# Minibinder edits against ribosomal protein uL10

The target is large ribosomal subunit protein uL10 from Bacillota.

Target sequence: MISRKEKEQLVNELKEKFTKAESAILTDYRGLDVEKISELRKRLREANVEYKVVKNTLARIAAKESGLDFLEEHLVGPTAIAFSYDDPVAPAKILNKFAKEFKILEVKMGLVEGKLMSPTDINALADLPSREVLIAKALAGMQSPISGFVNVLNGPIRGLVYTLKAIQDKKSA

Starting binder: SELERLKKERKILFDLYESIEKIVNNVQKEMGLDDDDFILLMNSFYKFEDTVWDLLDQYDIQIKQLQ

Computed backbone of the complex, before any changes:
Amino acid sequence: MISRKEKEQLVNELKEKFTKAESAILTDYRGLDVEKISELRKRLREANVEYKVVKNTLARIAAKESGLDFLEEHLVGPTAIAFSYDDPVAPAKILNKFAKEFKILEVKMGLVEGKLMSPTDINALADLPSREVLIAKALAGMQSPISGFVNVLNGPIRGLVYTLKAIQDKKSA
Amino acid sequence: SELERLKKERKILFDLYESIEKIVNNVQKEMGLDDDDFILLMNSFYKFEDTVWDLLDQYDIQIKQLQ
Repeated sequence: MISRKEKEQLVNELKEKFTKAESAILTDYRGLDVEKISELRKRLREANVEYKVVKNTLARIAAKESGLDFLEEHLVGPTAIAFSYDDPVAPAKILNKFAKEFKILEVKMGLVEGKLMSPTDINALADLPSREVLIAKALAGMQSPISGFVNVLNGPIRGLVYTLKAIQDKKSA
Repeated sequence: SELERLKKERKILFDLYESIEKIVNNVQKEMGLDDDDFILLMNSFYKFEDTVWDLLDQYDIQIKQLQ
């Protein structure tokens, strides 16, 4: 069980994402396993779209505090949100294609450039030409030579191990 | 050579990623996680996964520059 401080931080992070995003599309990921979600996240990452599983109770608080109360009725069941901060059309294109390919992902609704979009609207949006956003990606790797990956992975691996340990301890008790 | 070192390191990193993804996937499938535990696991895994993808991209860029 997470602390009140951790809950408050998660809510604030979601509020910030709702404020900054050009689009946010809610999906039901029921039936997707970790491998399929990772594949979807990889496709979305290539278009600079973040895909995050959310706890509905915290997402409802974040939506309410962001003036997006109408999202509350859609934050039911296993929910993940695609956030795009530059190309508002990219999440619709990729999610629609993925849903057709695997038939278990369901688009629930979206907020695109401040407008509420139904699943039908989002399907239509997927047919539009992409904005010119993808050019900047090529420069990300020019900052410094790679001296190895171990130091960079230390934090994330430790976090994952602590989470797995916590889950294991909970089951053993 | 530098090119050979980068290719070797990239392969080790990718193999590590695949191994950890398989473990996380097995935890999801075998341990009967409630929603809260699943969300915690996925948030931790996302941080690892994103870091690996950033590193793989950096390796790919530098390998391409040396070819």

All structures and binding effects described here are computed predictions, not measurements.

## S44K/Q62T

Given S44K/Q62T, the model expects diminished binding. In the binder's second helix, Ser44 hydrogen-bonds to target Thr163, whereas Lys44 only rests against target Gly159 and Leu160. Further along, Thr62 loses the hydrogen bond Gln62 makes to the target's Ser144 backbone. Either loss could contribute, and the starting design remains the parent sequence.

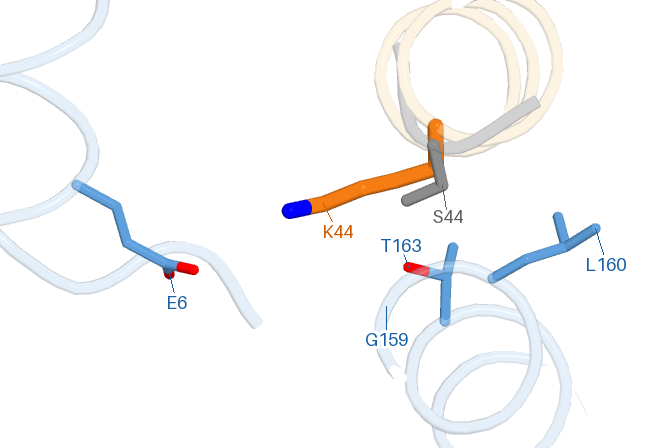
S44K, with the old side chain in gray, the new one in orange, and target Glu6, Gly159, Leu160 and Thr163 in blue. In every panel, a dashed line is a polar contact in that particular model; the description keeps to bonds found in a majority of the models.

## Y46F/L55Q

Y46F/L55Q likely makes a looser binder than the parent sequence. Binder Phe46, lacking tyrosine's hydroxyl, stays against target Arg41 and Val53 and trades Lys52 for Ile37. Binder Leu55 covers a hydrophobic patch formed by target Phe149, Val152 and Leu153, of which polar Gln55 reaches only Phe149. The mutant does not separate these effects.

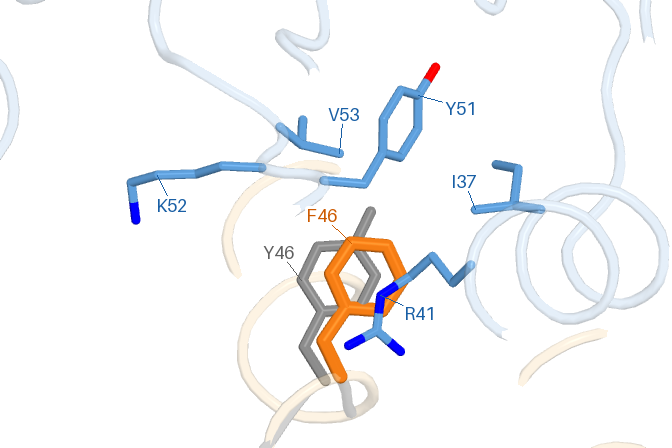
Y46F beside target Ile37, Arg41, Lys52 and Val53.

## S44K/I61K

With S44K/I61K, binding is expected to decrease sharply. The mutant has no reliably predicted bound structure, so its contacts cannot explain the drop. It replaces the binder serine that hydrogen-bonds to target Thr163, along with Ile61, which has no consistent contact with the target.

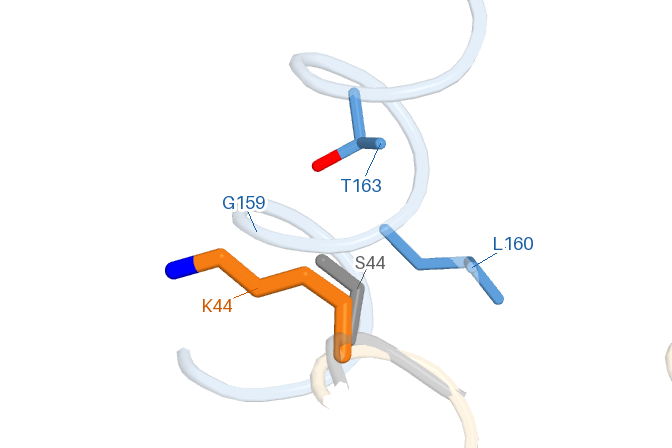
S44K near target Gly159, Leu160 and Thr163.

## L41A/D54E/Y59L

For L41A/D54E/Y59L, the model expects greatly diminished binding and cannot place the binder with confidence. In the parent sequence, Leu41 lies against target Thr163 and Leu164, Asp54 pairs with target Arg45, and Tyr59 covers target Ile146 and Phe149. Glutamate keeps the charge, so shrinking the hydrophobic side chains is a plausible cause.

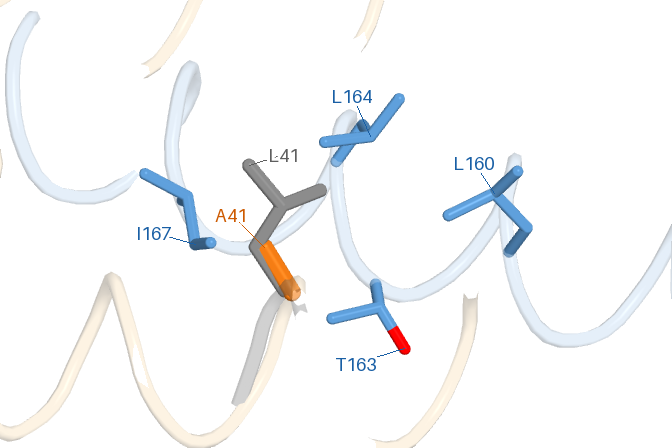
L41A near target Leu160, Thr163, Leu164 and Ile167.

## L55Q/Q62T

L55Q/Q62T likely gives a much looser binder, with no dependable binding geometry. Both edits fall toward the end of the second helix, where binder Leu55 meets the target's Phe149 patch and Gln62 meets its Ser144 to Ile146 stretch. Disturbing both together may loosen this end, though that is only an inference.

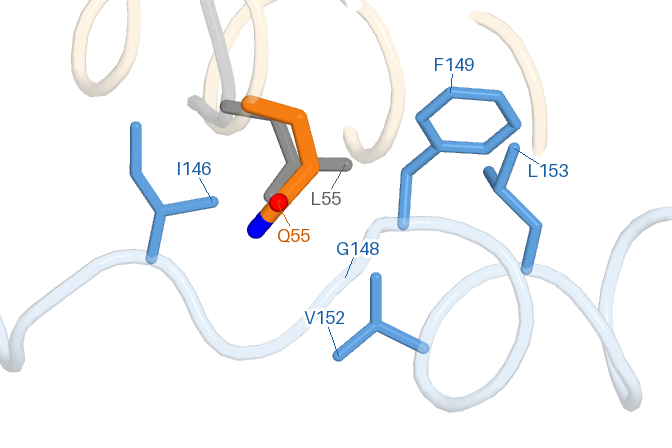
L55Q near target Phe149, Val152 and Leu153.

## E21K/L33D/Q62T

With E21K/L33D/Q62T, binding is expected to increase, and this mutant becomes the parent sequence. In the first helix, Lys21 exchanges glutamate's hydrogen bond to target Ser38 for a salt bridge with target Glu35. Placing a positive charge by this acidic residue is the likeliest benefit, although it is not tested alone. Binder Asp33, in the connecting loop, has no lasting target contact, and Thr62 only grazes target Ile146.

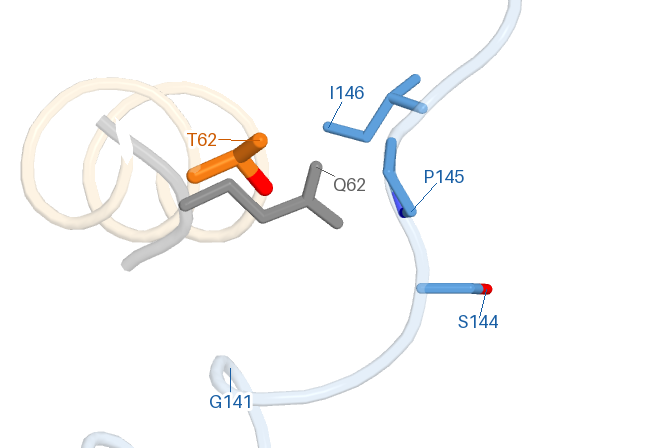
Q62T near target Ser144, Pro145 and Ile146.

## Y46F/I61K

Given Y46F/I61K, the model expects improved binding, and both edits are carried forward. Binder Phe46 touches the same target residues as the tyrosine (Ile37, Arg41 and Val53), suggesting that the ring matters more than the hydroxyl. Lys61 makes no regular contact. Elsewhere, binder Asp33 gains a backbone hydrogen bond to target Tyr29, while binder Ser44 loses its bond to target Thr163. The contacts do not clearly explain the gain.

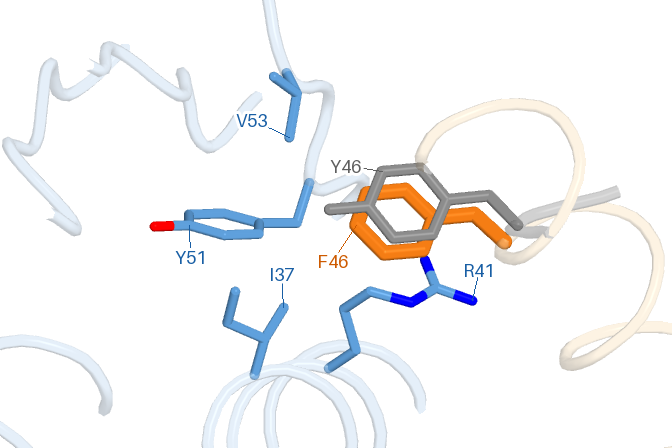
Y46F beside target Ile37, Arg41, Tyr51 and Val53.

## E9T/F38Y/F48N

E9T/F38Y/F48N likely yields a far looser binder than the parent sequence. Binder Thr9 picks up target Phe149, and Tyr38 picks up target Tyr29. However, binder Phe48 spans target Leu153, Pro156, Ile157 and Leu160, and Asn48 keeps only Pro156 and Leu160. A small polar amide on this nonpolar surface probably costs more than the new contacts return.

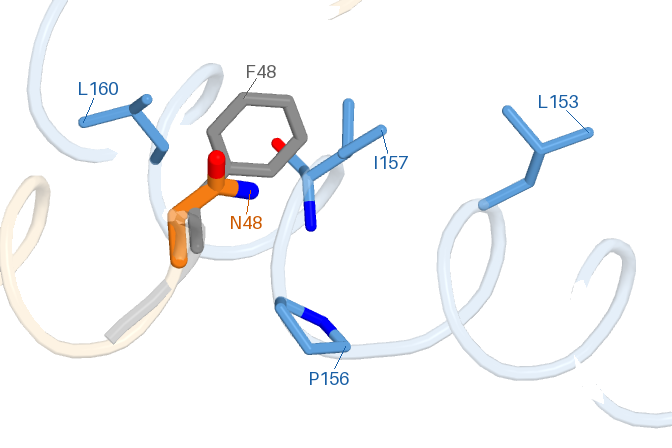
F48N against target Leu153, Pro156, Ile157 and Leu160.

## V24M/W53S

With V24M/W53S, binding is expected to decrease. Binder Met24 meets target Val34 just as the valine does. Binder Trp53 lies across target Arg41, Lys42 and Arg45, whose long side chains suit a broad ring, but Ser53 reaches only Arg45. Target Arg45 also loses its salt bridges to binder Asp54 and Asp57, pairing with Asp50 instead. Removing the ring is the more likely cause.

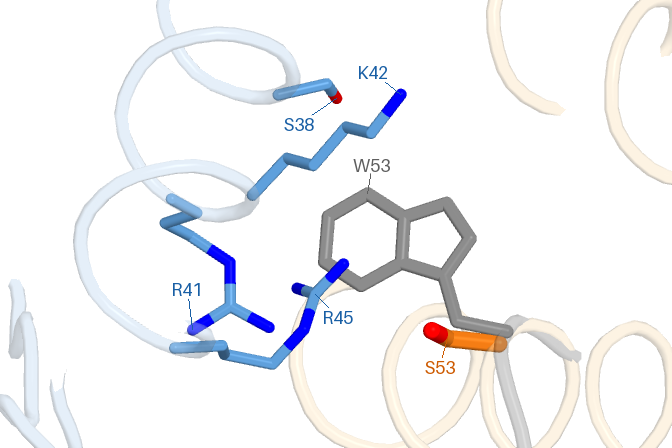
W53S beside target Arg41, Lys42 and Arg45.

## V24W/L41K/Q58L

For V24W/L41K/Q58L, the model expects greatly diminished binding, and the binder shifts on the target. Lys41 gives up the leucine's packing against target Thr163, Leu164 and Ile167, a surface poorly suited to a charge. Binder Trp24 still touches target Val34, though its bulk may add to the shift, and Leu58 merely brushes target Ile146. As with L41A, the drop accompanies the loss of Leu41.

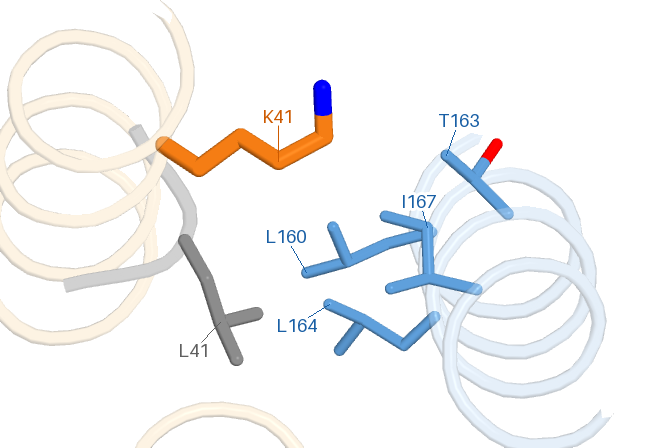
L41K near target Thr163, Leu164 and Ile167.

## D36V/L55D

D36V/L55D likely leaves the binder neither tighter nor looser, so the parent sequence stands. Binder Val36 loses a salt bridge to target Lys55 but touches target Ile2, and binder Asp34 takes over the pairing. Binder Asp55 leaves the hydrophobic patch and hydrogen-bonds to target Asn151. These replacements may offset the losses, which suggests that Leu55 is not indispensable.

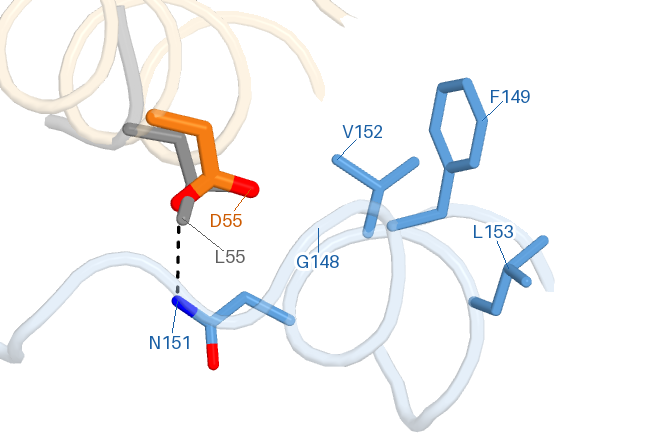
L55D near target Phe149, Asn151, Val152 and Leu153.

## N25Q/N43M

With N25Q/N43M, binding is expected to increase, and the mutant becomes the parent sequence. Binder Gln25 keeps the hydrogen bond to the target's Val34 backbone, adds one to the Glu35 backbone and rests against target Asp33. Binder Met43 trades a hydrogen bond to the target's Val53 backbone for packing against Val54 and Lys55. The amide's longer reach and the added nonpolar contact could each help.

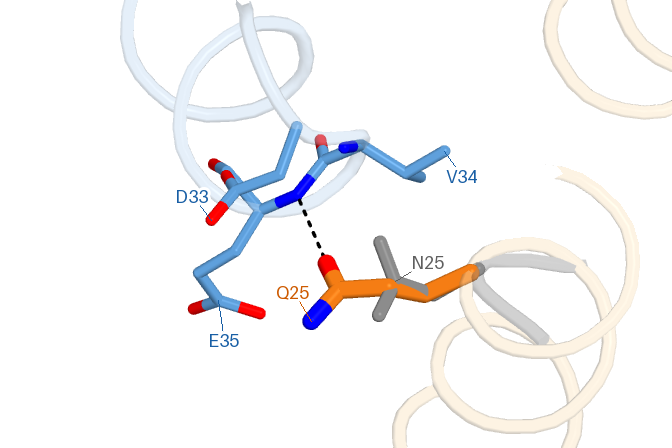
N25Q beside target Asp33, Val34 and Glu35.

## L16R/E49D/Y59R

Given L16R/E49D/Y59R, the model expects much weaker binding and finds no convincing bound arrangement. In the parent sequence, Glu49 hydrogen-bonds to target Ser38 and pairs with target Arg41, which a shorter aspartate may struggle to reach. The arginines replace binder residues near hydrophobic target side chains, Leu16 by Leu153 and Tyr59 on Phe149. Any of these edits could be responsible.

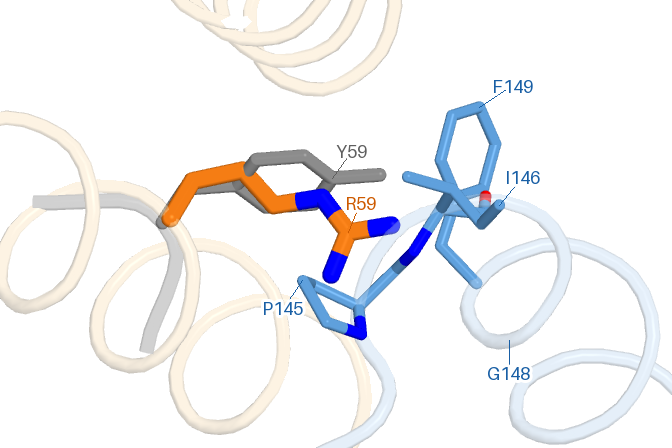
Y59R laid onto the parent sequence's pose, near target Pro145, Ile146 and Phe149.

## T51A/L55Q

T51A/L55Q likely binds about as tightly as the parent sequence, which is retained. Binder Ala51 keeps only target Pro156 and Gln55 only target Phe149, both releasing target Val152 and Leu153. Binder Val52 moves onto target Leu153 and may partly compensate. This parent sequence appears to tolerate thinner packing here.

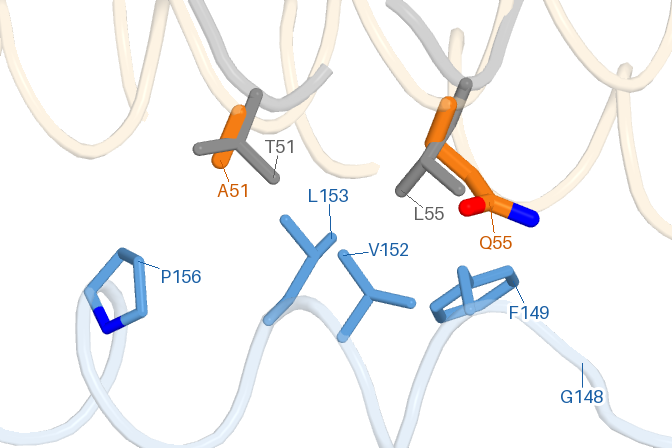
L55Q and T51A near target Phe149, Val152, Leu153 and Pro156.

## S44K/Q58L

With S44K/Q58L, binding is expected to stay about level, and neither edit is kept. Binder Lys44 remains on target Leu160, adds Gly159 and forms a salt bridge with target Glu6. Binder Leu58 contacts target Met142 and Pro145 in place of Gln143. Unlike in the earlier S44K mutants, the serine being replaced has no hydrogen bond to target Thr163 to lose, which may make the edit easier to accept.

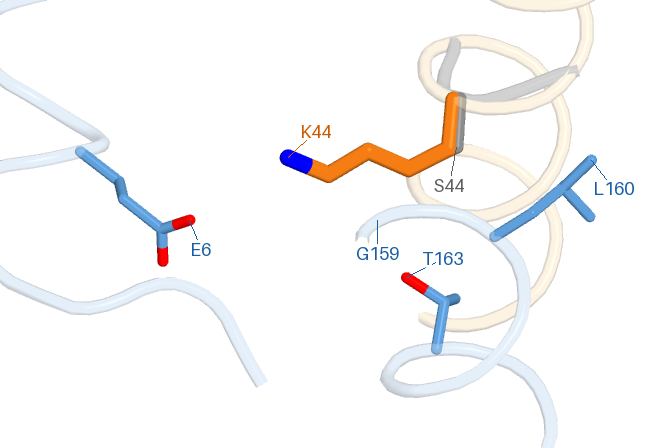
S44K near target Glu6, Gly159, Leu160 and Thr163.

## E49Y/T62Q

For E49Y/T62Q, the model expects greatly diminished binding. Binder Tyr49 lies against target Ser38 and Arg41 and hydrogen-bonds to the Lys42 backbone, but loses glutamate's hydrogen bond to Ser38 and salt bridge with Arg41. Gln62 restores the starting residue and touches target Ile146. Together with the E49D mutant, this suggests that position 49 needs both charge and reach.

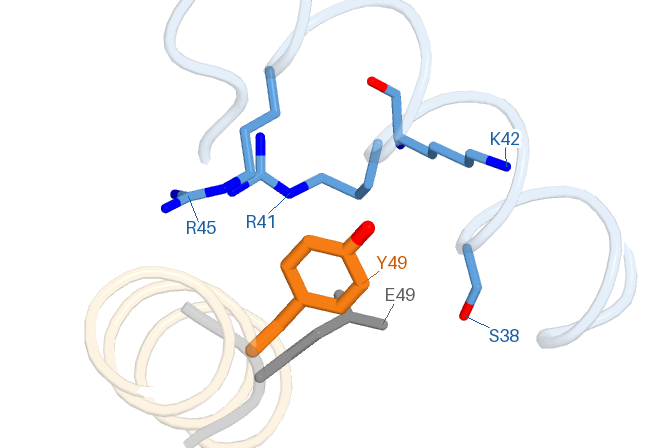
E49Y beside target Ser38, Arg41, Lys42 and Arg45.

## L16N/S44K/L55Q

L16N/S44K/L55Q likely makes a far looser binder. Asn16 loses the leucine's slight contact with target Leu153, Lys44 rests on target Gly159 and Leu160 without the Glu6 salt bridge, and Gln55 keeps only target Phe149. S44K and L55Q each appear in level mutants of this parent sequence, so suspicion falls on L16N or the combination. Leu16 may support the binder's own fold, though the contacts cannot show this.

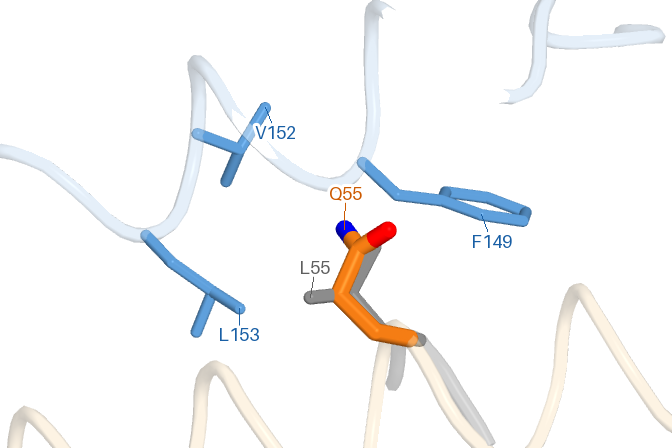
L55Q near target Phe149, Val152 and Leu153.

## The resulting design

The best design carries E21K/N25Q/L33D/N43M/Y46F/I61K/Q62T. It is predicted to bind far better than the starting binder, with a confidently modelled interface.

Final sequence: SELERLKKERKILFDLYESIKKIVQNVQKEMGDDDDDFILLMMSFFKFEDTVWDLLDQYDKTIKQLQ

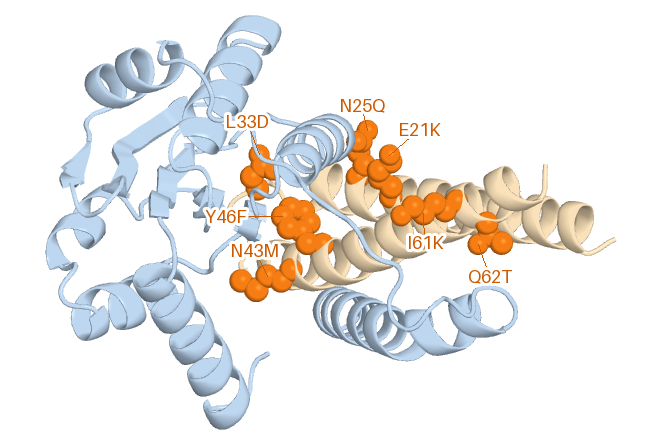
The final complex, with the target in pale blue, the binder in pale orange and side chains that differ from the start as orange spheres.

## What the target wants from a binder

The predictions favor hydrophobic side chains along the binder's second helix, facing the target's Phe149 to Ile167 surface. These include Leu41 against target Thr163, Leu164 and Ile167, Phe48 across target Leu153 to Leu160, and Tyr59 on target Phe149. Binder Phe45, never edited, bridges target Val34 and Leu160.

Around target Arg41 and Arg45, the predictions favor rings and acids: binder Phe46 and Trp53 for packing, and Glu49, Asp50 and Asp54 for salt bridges. Near target Asp33 to Glu35, they favor a positive charge at binder position 21 and a long amide at 25 that reaches the target backbone. Methionine at 43 suits target Val54 and Lys55. These preferences are inferred from mutants that combine edits.

The predictions argue against small or polar replacements at binder positions 41, 48 and 53, shortening or neutralizing Glu49, and replacing Tyr59. Polar residues at 16 are also best avoided, even though Leu16 scarcely meets the target. Binder positions 36, 44, 51, 55 and 58 can change without predicted loss in some combinations, but no mutant altering them improves on its parent sequence.